Q: The target is a NinB family protein, with this sequence: MAERITLSMREPVQAHKALMHAWTHAKAWLMAGHRLVLEVRPETRRDGHNRHFHSLIGQISRQLGGQLADAEDAKRILISAFKIDTRNDPDLAEDWAKFGEVRMGHGLRGEVVLMGVQSRDFTIKLARAFIEWLYAFGVEQGVQFKAWEGDQ

The starting minibinder is: RRGSDFLIRFLFRRLEERLKDGNKEKREKLREFRKDFEDGSDSESARQFRKELRSLIEDFKDEAGDFPDDDPAYYRALRKFLQRVEDLIFLFIR

The predicted pose of the binder on its target:
């Protein structure tokens, strides 16, 4: 499956709206012949970290522009920079070792597939380090970050 | 105390990248200063910087409190700390 829809459900009114939005996407995939799985589960620290660093990446992307103007490009560029900066850090070496090298391979039909670990699969330790790295990068670059969502 | 050392090292590295194309003199000062800091230099400048940095680290610990997870207060304190460290570095390489 090339892409996954993930929705945060925090309170009943918001959650109902999120589910209605998700249904429009799910309906299209079902009509195209796909089979889907819906999972409803408690939010984890990993989910919270993912929302946090995606928010930071978005703020960096909007404020710095240039090579970072597209949020998905910014995400890839910033993850690569983070990995380069930290791959030999003794505090993070074990966590990086769990991912191995990001590789491209071929599927059973010869299609190119990405065979590696995505940022959403970071260990708790790497995700926290990435969030802190993003704050340091942004402060150094003059990004004005909004208060983190949990303040409000 | 992984967090403080980790972030300070990255801040130095990021600042060196920012200066590489524009201000050769200031970039050289920053490189020299980072080396002095990492090597534990006895120079008065390095000693004063470490003294001021220790004060900023203590302020960060006080402002961050004992927030063991992703509390907003921790990240407010973190942003202030990072800005204060950057300002301190530029003060010492001015």
């Amino acid at each position: 499956m090339a892409e996954r829809i993930t929705l945060s459900m925090r309170e009943p009114v918001q959650a109902h709206k999120a589910l209605m939005h998700a249904w429009t996407h799910a309906k299209a995939w079902l009509m195209a012949g796909h089979r889907l799985v819906l999972e409803v589960r408690p939010e984890t620290r990993r989910d919270g970290h993912n929302r946090h660093f995606h928010s930071l990446i978005g703020q960096i992307s909007r404020q710095l522009g240039g090579q970072l103007a597209d949020a998905e490009d910014a995400k890839r560029i910033l993850i690569s920079a983070f990995k380069i900066d930290t791959r030999n850090d003794p505090d993070l070496a074990e966590d990086w070792a769990k991912f191995g090298e990001v590789r491209m391979g071929h599927g059973l039909r010869g299609e190119v597939v990405l065979m590696g670990v995505q940022s959403r699969d970071f260990t708790i330790k790497l995700a926290r380090a990435f969030i802190e790295w993003l704050y340091a990068f942004g402060v150094e670059q003059g990004v004005q970050f909004k208060a983190w969502e949990g303040d409000q | 105390r992984r967090g403080s050392d980790f972030l300070i090292r990255f801040l130095f590295r990021r600042l060196e990248e920012r200066l590489k194309d524009g201000n050769k003199e200031k970039r050289e000062k920053l490189r020299e200063f980072r080396k002095d800091f990492e090597d534990g230099s006895d120079s008065e400048s390095a000693r004063q910087f470490r003294k001021e940095l220790r004060s900023l680290i203590e302020d960060f610990k006080d402002e961050a409190g004992d927030f063991p997870d992703d509390d907003p207060a921790y990240y407010r304190a973190l942003r202030k700390f990072l800005q204060r460290v950057e300002d301190l570095i530029f003060l010492f390489i001015r």

A: All structures and binding outcomes here are predictions, with no experimental measurements behind them.

Q: Characterise the effect on binding of swapping the binder's phenylalanine 10 to valine, alanine 73 to arginine and tyrosine 75 to proline.

A: Predicted binding improves, making this variant the baseline. In the first helix, Val10 keeps phenylalanine's contact with the target's Trp133 but loses Asp85. In the fourth, Pro75 keeps the target's Tyr135 and trades His52 and Ile131 for Phe145, while position 73 stays off the interface. The binder also shifts, and no single swap can take the credit.

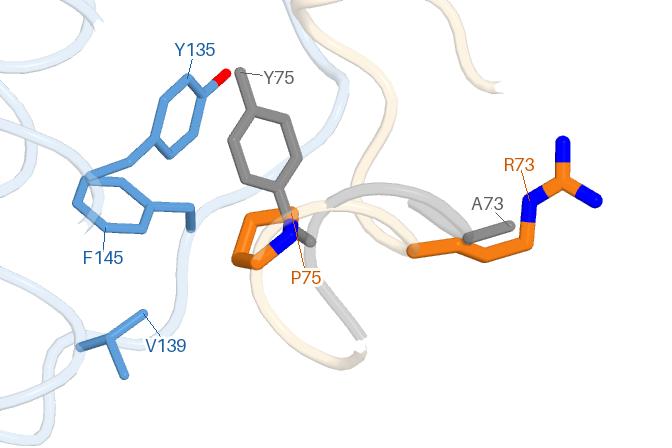
Tyrosine 75 to proline and alanine 73 to arginine near the target's Tyr135, Val139 and Phe145, with the old binder overlaid on the new pose (old side chains gray, new orange, target blue). Each close-up shows one of several predicted models, with close polar atoms joined by dashes; the text counts only contacts that most of the models share.

Q: Is the arginine 13 to isoleucine variant a weaker or stronger partner?

A: Stronger, the predictions suggest, so it becomes the baseline. Arg13 only grazes the target's Ile84 and Asp85, whereas Ile13 rests against Asp85. A compact side chain may settle here more readily than a long, flexible one.

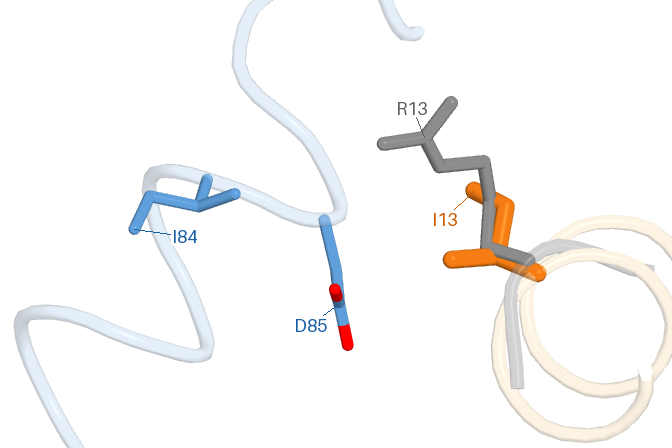
Arginine 13 to isoleucine beside the target's Ile84 and Asp85.

Q: Is arginine 14 to isoleucine likely to hurt the interaction?

A: Yes, severely: no reliable complex is predicted, and the baseline stays. Arg14 forms salt bridges with the target's Asp85 and Glu140 and lies against Phe137. Isoleucine has neither the charge nor the reach to link those acids, which probably explains the loss.

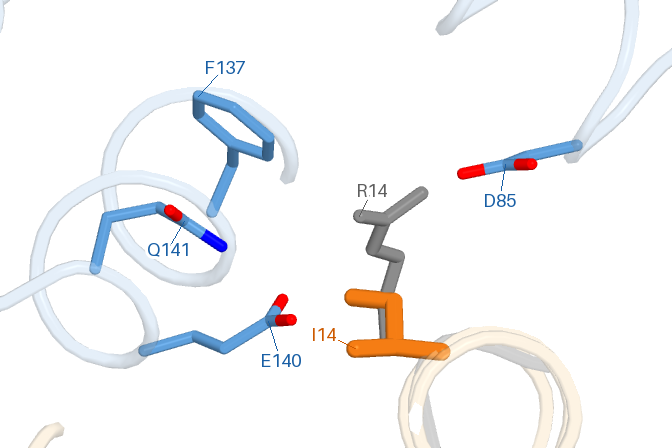
Arginine 14 to isoleucine, overlaid on the earlier pose, near the target's Asp85, Phe137 and Glu140.

Q: Would I regret ordering arginine 18 to lysine, phenylalanine 33 to leucine and leucine 78 to phenylalanine together?

A: Probably; predicted binding gets far worse, so none is kept. In the baseline, Arg18 pairs with the target's Glu140, Leu78 meets its Tyr135, and Phe33, in the second helix, has no lasting target contact. The variant finds no dependable placement, and any of the swaps could be responsible.

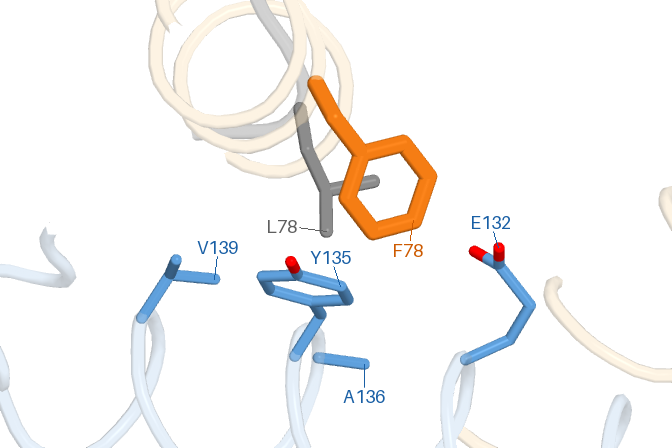
Leucine 78 to phenylalanine, overlaid on the earlier pose, near the target's Glu132 and Tyr135.

Q: What does leucine 7 to tyrosine do to binding?

A: Predicted binding suffers badly, leaving no credible pose, and leucine stays. Leu7 only brushes the target's Glu132 and Ala136, so lost contacts explain little. There may be no room for a ring beside that target helix.

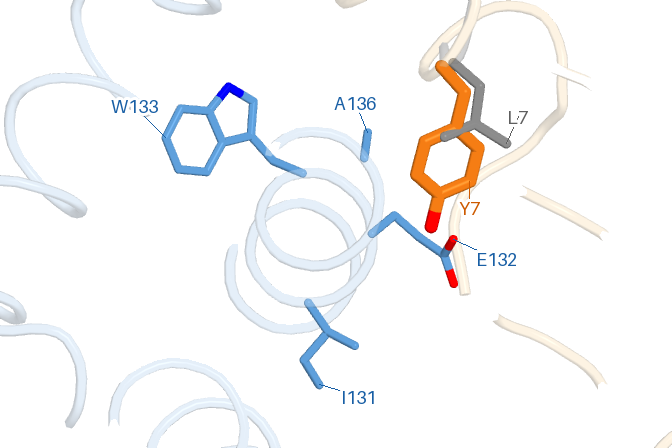
Leucine 7 to tyrosine, overlaid on the earlier pose, near the target's Glu132, Trp133 and Ala136.

Q: Does leucine 78 to phenylalanine alone make a weaker or stronger partner?

A: Far weaker, by prediction, and it is dropped. Leu78 sits against the target's Tyr135, but with phenylalanine the binder has no convincing placement. Both are hydrophobic, so shape probably matters. This swap could by itself account for the earlier triple variant's result.

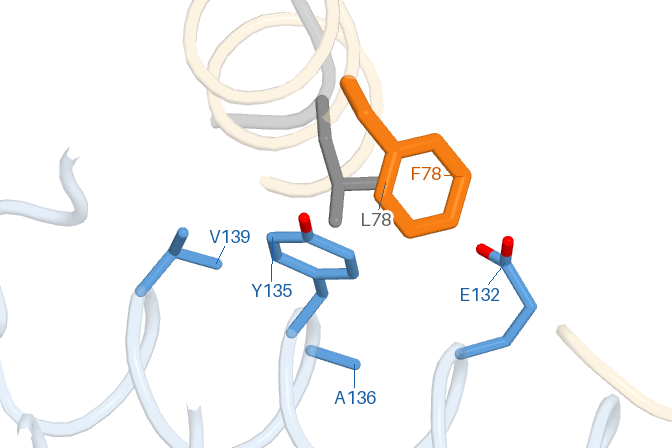
Leucine 78 to phenylalanine, overlaid on the earlier pose, near the target's Tyr135, Ala136 and Val139.

Q: Would arginine 1 to glutamine, leucine 7 to phenylalanine and arginine 14 to phenylalanine harm the interaction?

A: Yes, greatly, the predictions say; the pose becomes unreliable and the baseline stands. Arg1 only skims the target's Glu132. The other swaps put a ring at 7 and remove the charge that bridges the target's Asp85 and Glu140. Both echo earlier setbacks, though their shares cannot be separated.

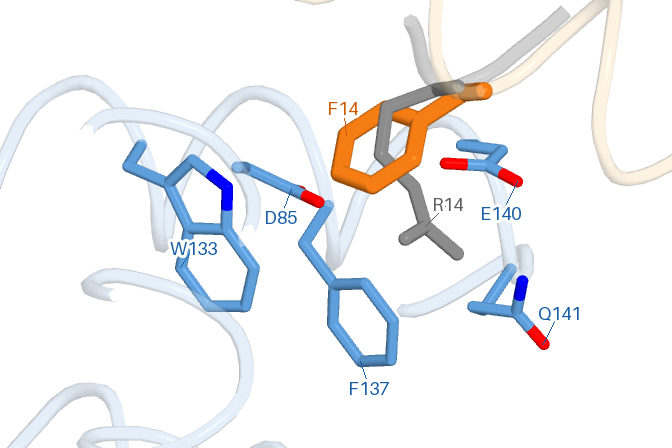
Arginine 14 to phenylalanine, overlaid on the earlier pose, near the target's Asp85, Phe137 and Glu140.

Q: Is arginine 1 to glutamine alone something I'd regret ordering?

A: Not really; predicted binding is about the same, and the baseline keeps arginine. Only a glancing contact between the binder's tip and the target's Glu132 disappears. That points to positions 7 and 14 as the previous variant's trouble.

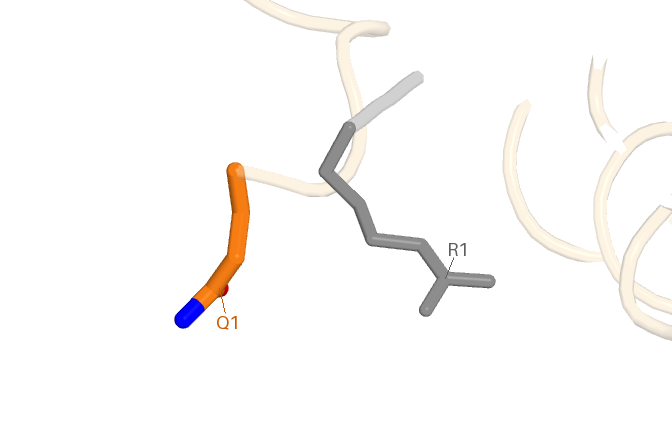
Arginine 1 to glutamine, with the old binder overlaid on the new pose and no target residue near enough to draw.

Q: Characterise the effect of phenylalanine 6 to tryptophan, aspartate 69 to glutamate and glutamate 86 to isoleucine.

A: Computed binding improves, and this becomes the baseline. Trp6 retains the target's Thr86, Ala129 and Glu132, exchanging Asp89 and Leu92 for Trp133. In a binder loop, Asp69 hardly reaches the target's His52, whereas the longer Glu69 forms a salt bridge with its Arg45 and touches Arg128. Position 86, previously unengaged, now lies against the target's Val139 and Glu140, and may also benefit from shedding a negative charge near that acid.

The pose shifts too: the binder's Leu7, Leu11 and Leu15 gain contacts, while Arg14 loses its salt bridge to the target's Glu140. The gain belongs to the swaps as a set.

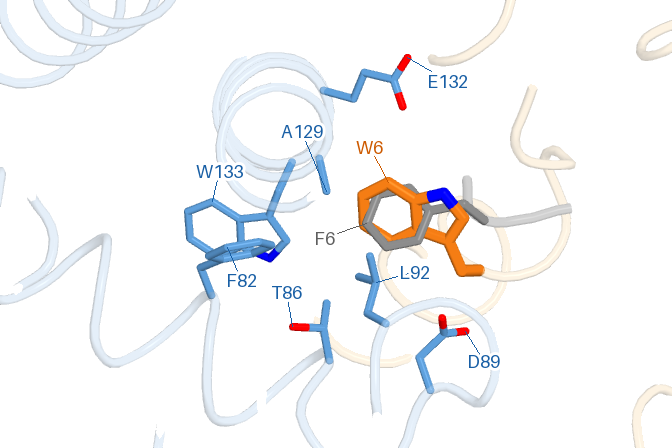
Phenylalanine 6 to tryptophan among the target's Thr86, Ala129, Glu132 and Trp133.

Q: With serine 4 to tyrosine, aspartate 5 to glycine and arginine 18 to lysine, is the binder weaker or stronger?

A: Apparently neither, in the predictions, so the baseline holds. Positions 4 and 5 stay clear of the target before and after. Lys18 still lies against the target's Glu140, with a hydrogen bond to its backbone replacing the salt bridge.

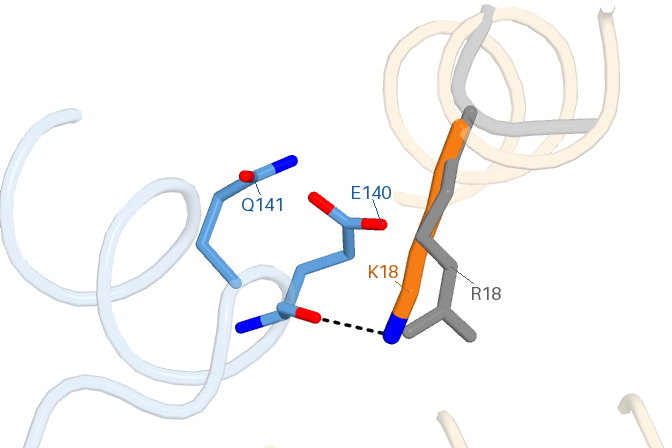
Arginine 18 to lysine beside the target's Glu140 and Gln141.

Q: Is arginine 18 to lysine by itself likely to hurt?

A: No, predicted binding stays about level, and arginine is retained. Here lysine preserves both the packing and the salt bridge with the target's Glu140, and adds a hydrogen bond to its backbone. Either long, positive side chain seems to serve.

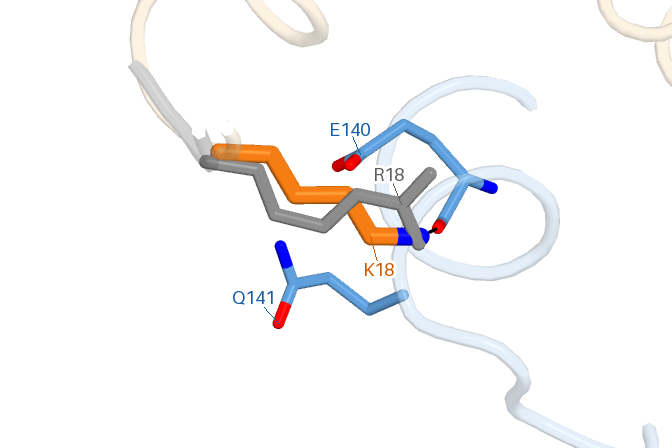
Arginine 18 to lysine near the target's Glu140 and Gln141.

Q: Would I regret ordering proline 75 to asparagine, alanine 77 to leucine and leucine 78 to phenylalanine?

A: Probably; modelled binding gets worse, so the baseline remains. Asn75 keeps the target's Tyr135 but loses proline's contact with Trp148, and position 77 stays off the interface. Phe78 this time meets the target's Glu132 and Tyr135, just as leucine does. Nearby, the binder's Tyr74 and Arg79 lose their hydrogen bonds to the target's Glu132 and Phe145 backbone, respectively. The fourth helix may sit less well, though no one swap is singled out.

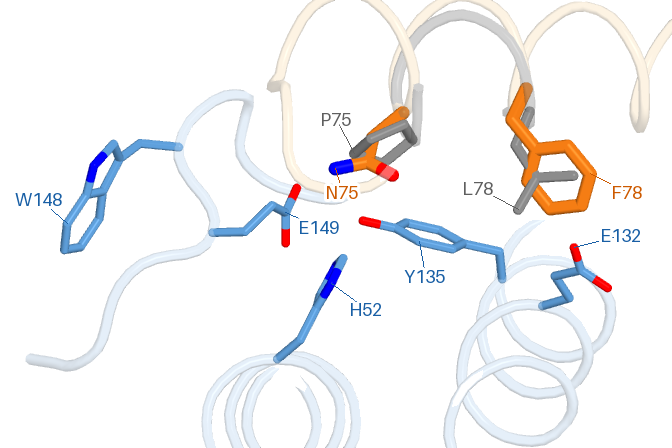
Proline 75 to asparagine and leucine 78 to phenylalanine near the target's Glu132, Tyr135 and Trp148.

Q: How do arginine 1 to phenylalanine, proline 72 to tryptophan and arginine 79 to histidine affect binding?

A: Predicted binding suffers, and they are set aside. Position 1 remains unengaged. Pro72 rests on the target's Glu149 and Gly150, whereas Trp72 merely brushes Trp148. His79 keeps the target's Val139 but loses Tyr135 and Phe145, including the backbone hydrogen bond, plausibly because it is shorter than arginine. Either loss of grip could contribute.

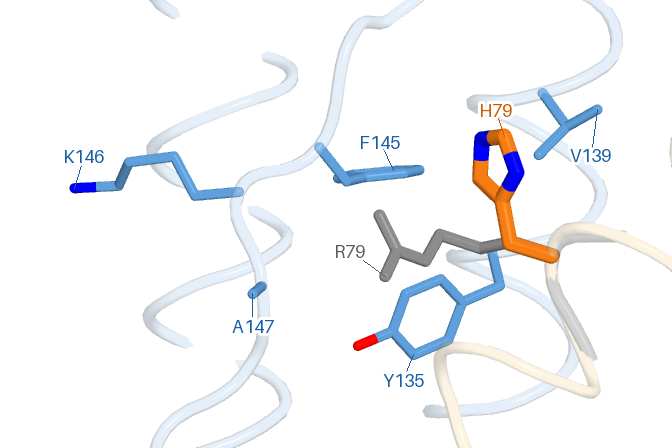
Arginine 79 to histidine near the target's Tyr135, Val139 and Phe145.

Q: Is the leucine 82 to valine variant weaker or stronger?

A: Neither, as far as the predictions show, so leucine stays. Valine gives up the target's Tyr135 but holds Ala136 and Val139. A smaller hydrophobic side chain seems adequate for this nonpolar patch.

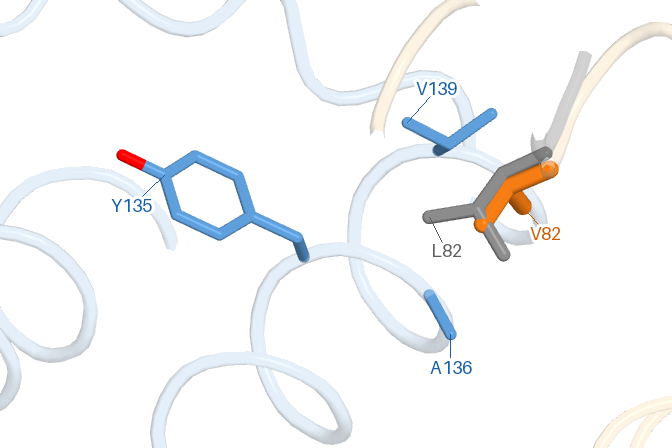
Leucine 82 to valine beside the target's Tyr135, Ala136 and Val139.

Q: Are arginine 1 to glutamine, leucine 78 to threonine and leucine 82 to tyrosine likely to hurt?

A: Yes, a large loss is predicted, and the baseline is unchanged. Gln1 makes no lasting contact. Thr78 keeps the target's Tyr135 but loses Glu132, while Tyr82 retains leucine's partners and adds a hydrogen bond to Glu132. The binder's Trp6, Ile13 and Arg79 also lose contacts, but these changes hardly explain so big a drop. Since glutamine 1 was harmless earlier, the more polar pair at 78 and 82 is the likelier cause.

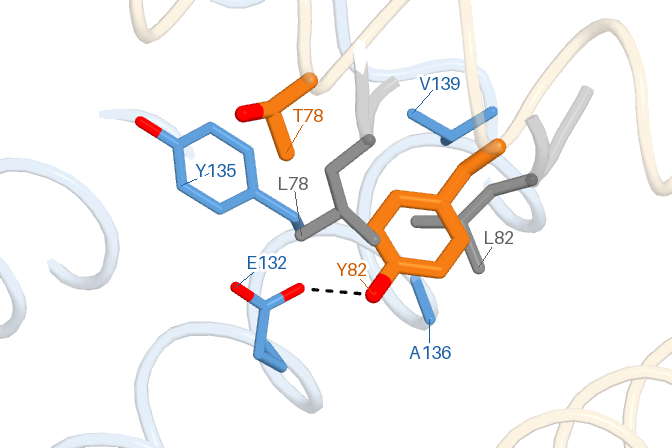
Leucine 82 to tyrosine and leucine 78 to threonine near the target's Glu132, Tyr135 and Val139.

Q: Would I regret ordering arginine 1 to tyrosine, arginine 18 to valine and leucine 78 to asparagine?

A: Probably; predicted binding is far worse, with no trustworthy pose, so none carries forward. Arg1 has no contact to lose. Valine cannot reproduce Arg18's salt bridge to the target's Glu140, and asparagine puts a polar group where leucine meets the target's Tyr135. Either could be costly.

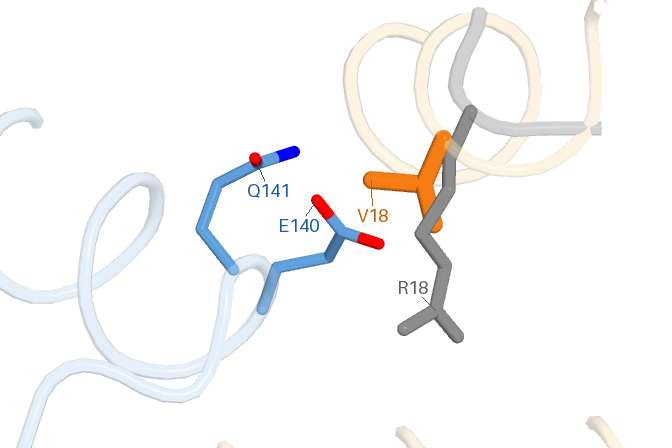
Arginine 18 to valine, overlaid on the earlier pose, near the target's Glu140 and Gln141.

Q: Characterise the effect of leucine 7 to valine, arginine 18 to phenylalanine and leucine 82 to arginine.

A: Computed binding suffers heavily, no dependable complex emerges, and the baseline stays. The swaps shorten the side chain touching the target's Glu132, remove a positive partner for Glu140, and put a charge against the nonpolar Ala136 and Val139. Each is a plausible cause, and none is isolated.

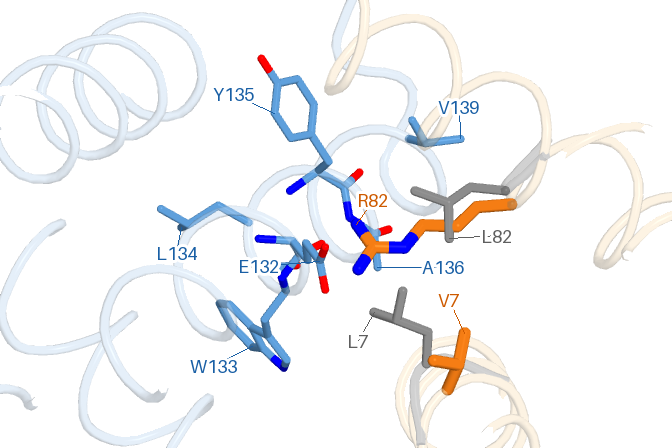
Leucine 82 to arginine and leucine 7 to valine, overlaid on the earlier pose, near the target's Glu132, Tyr135, Ala136 and Val139.

Q: Does leucine 15 to proline give a weaker or stronger partner?

A: Weaker, by prediction, so it is not kept. Leu15 lies against the target's Glu140, and proline loses that contact. The binder's Arg14 also loses its packing there, and Arg18 its salt bridge. Proline lacks a backbone amide hydrogen and probably distorts the middle of the first helix.

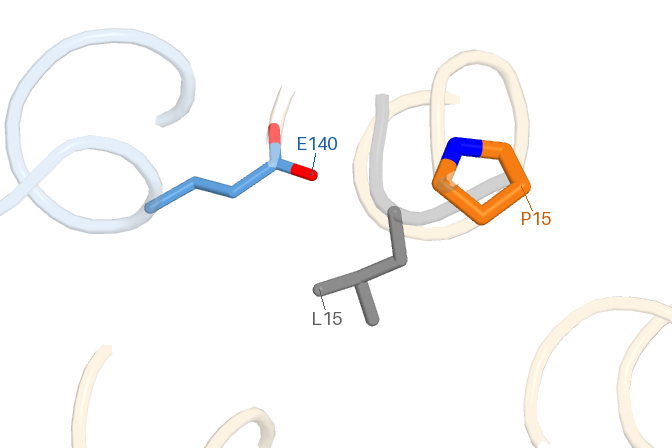
Leucine 15 to proline near the target's Glu140.

Q: Which design is best overall?

A: The baseline carrying Trp6, Val10, Ile13, Glu69, Arg73, Pro75 and Ile86. It is predicted to bind far better than the start, with a confidently modelled interface.

Its sequence is: RRGSDWLIRVLFIRLEERLKDGNKEKREKLREFRKDFEDGSDSESARQFRKELRSLIEDFKDEAGDFPEDDPRYPRALRKFLQRVIDLIFLFIR

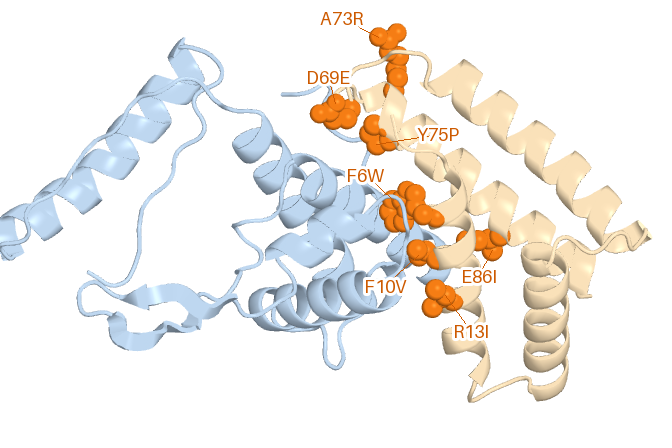
The final complex, with the target pale blue, the binder pale orange and side chains that differ from the start as orange spheres.

Q: What does this target want from a binder?

A: The predictions favor two helices gripping the target's helix from Glu132 to Glu140. On the binder's first helix, they favor arginine at 14, pairing with the target's Asp85, and arginine or lysine at 18 for Glu140. Around these sit hydrophobic side chains: leucine at 7 and 15, isoleucine at 13, and tryptophan at 6 and valine at 10 against the target's Trp133.

On the fourth helix, they favor leucine at 78 and leucine or valine at 82, covering the target's Tyr135, Ala136 and Val139. Arg79 reaching the target's Phe145 backbone, prolines at 72 and 75, Ile86 against its Val139, and loop residue Glu69 pairing with its Arg45 also fit. Support for those, and for positions 6 and 10, comes only from combined swaps. Positions 1, 4 and 5 appear tolerant.

The predictions argue against removing the charge at 14, placing rings at 7 or 78, and putting proline at 15. Less certainly, they disfavor an uncharged residue at 18 and polar or charged side chains at 78 and 82.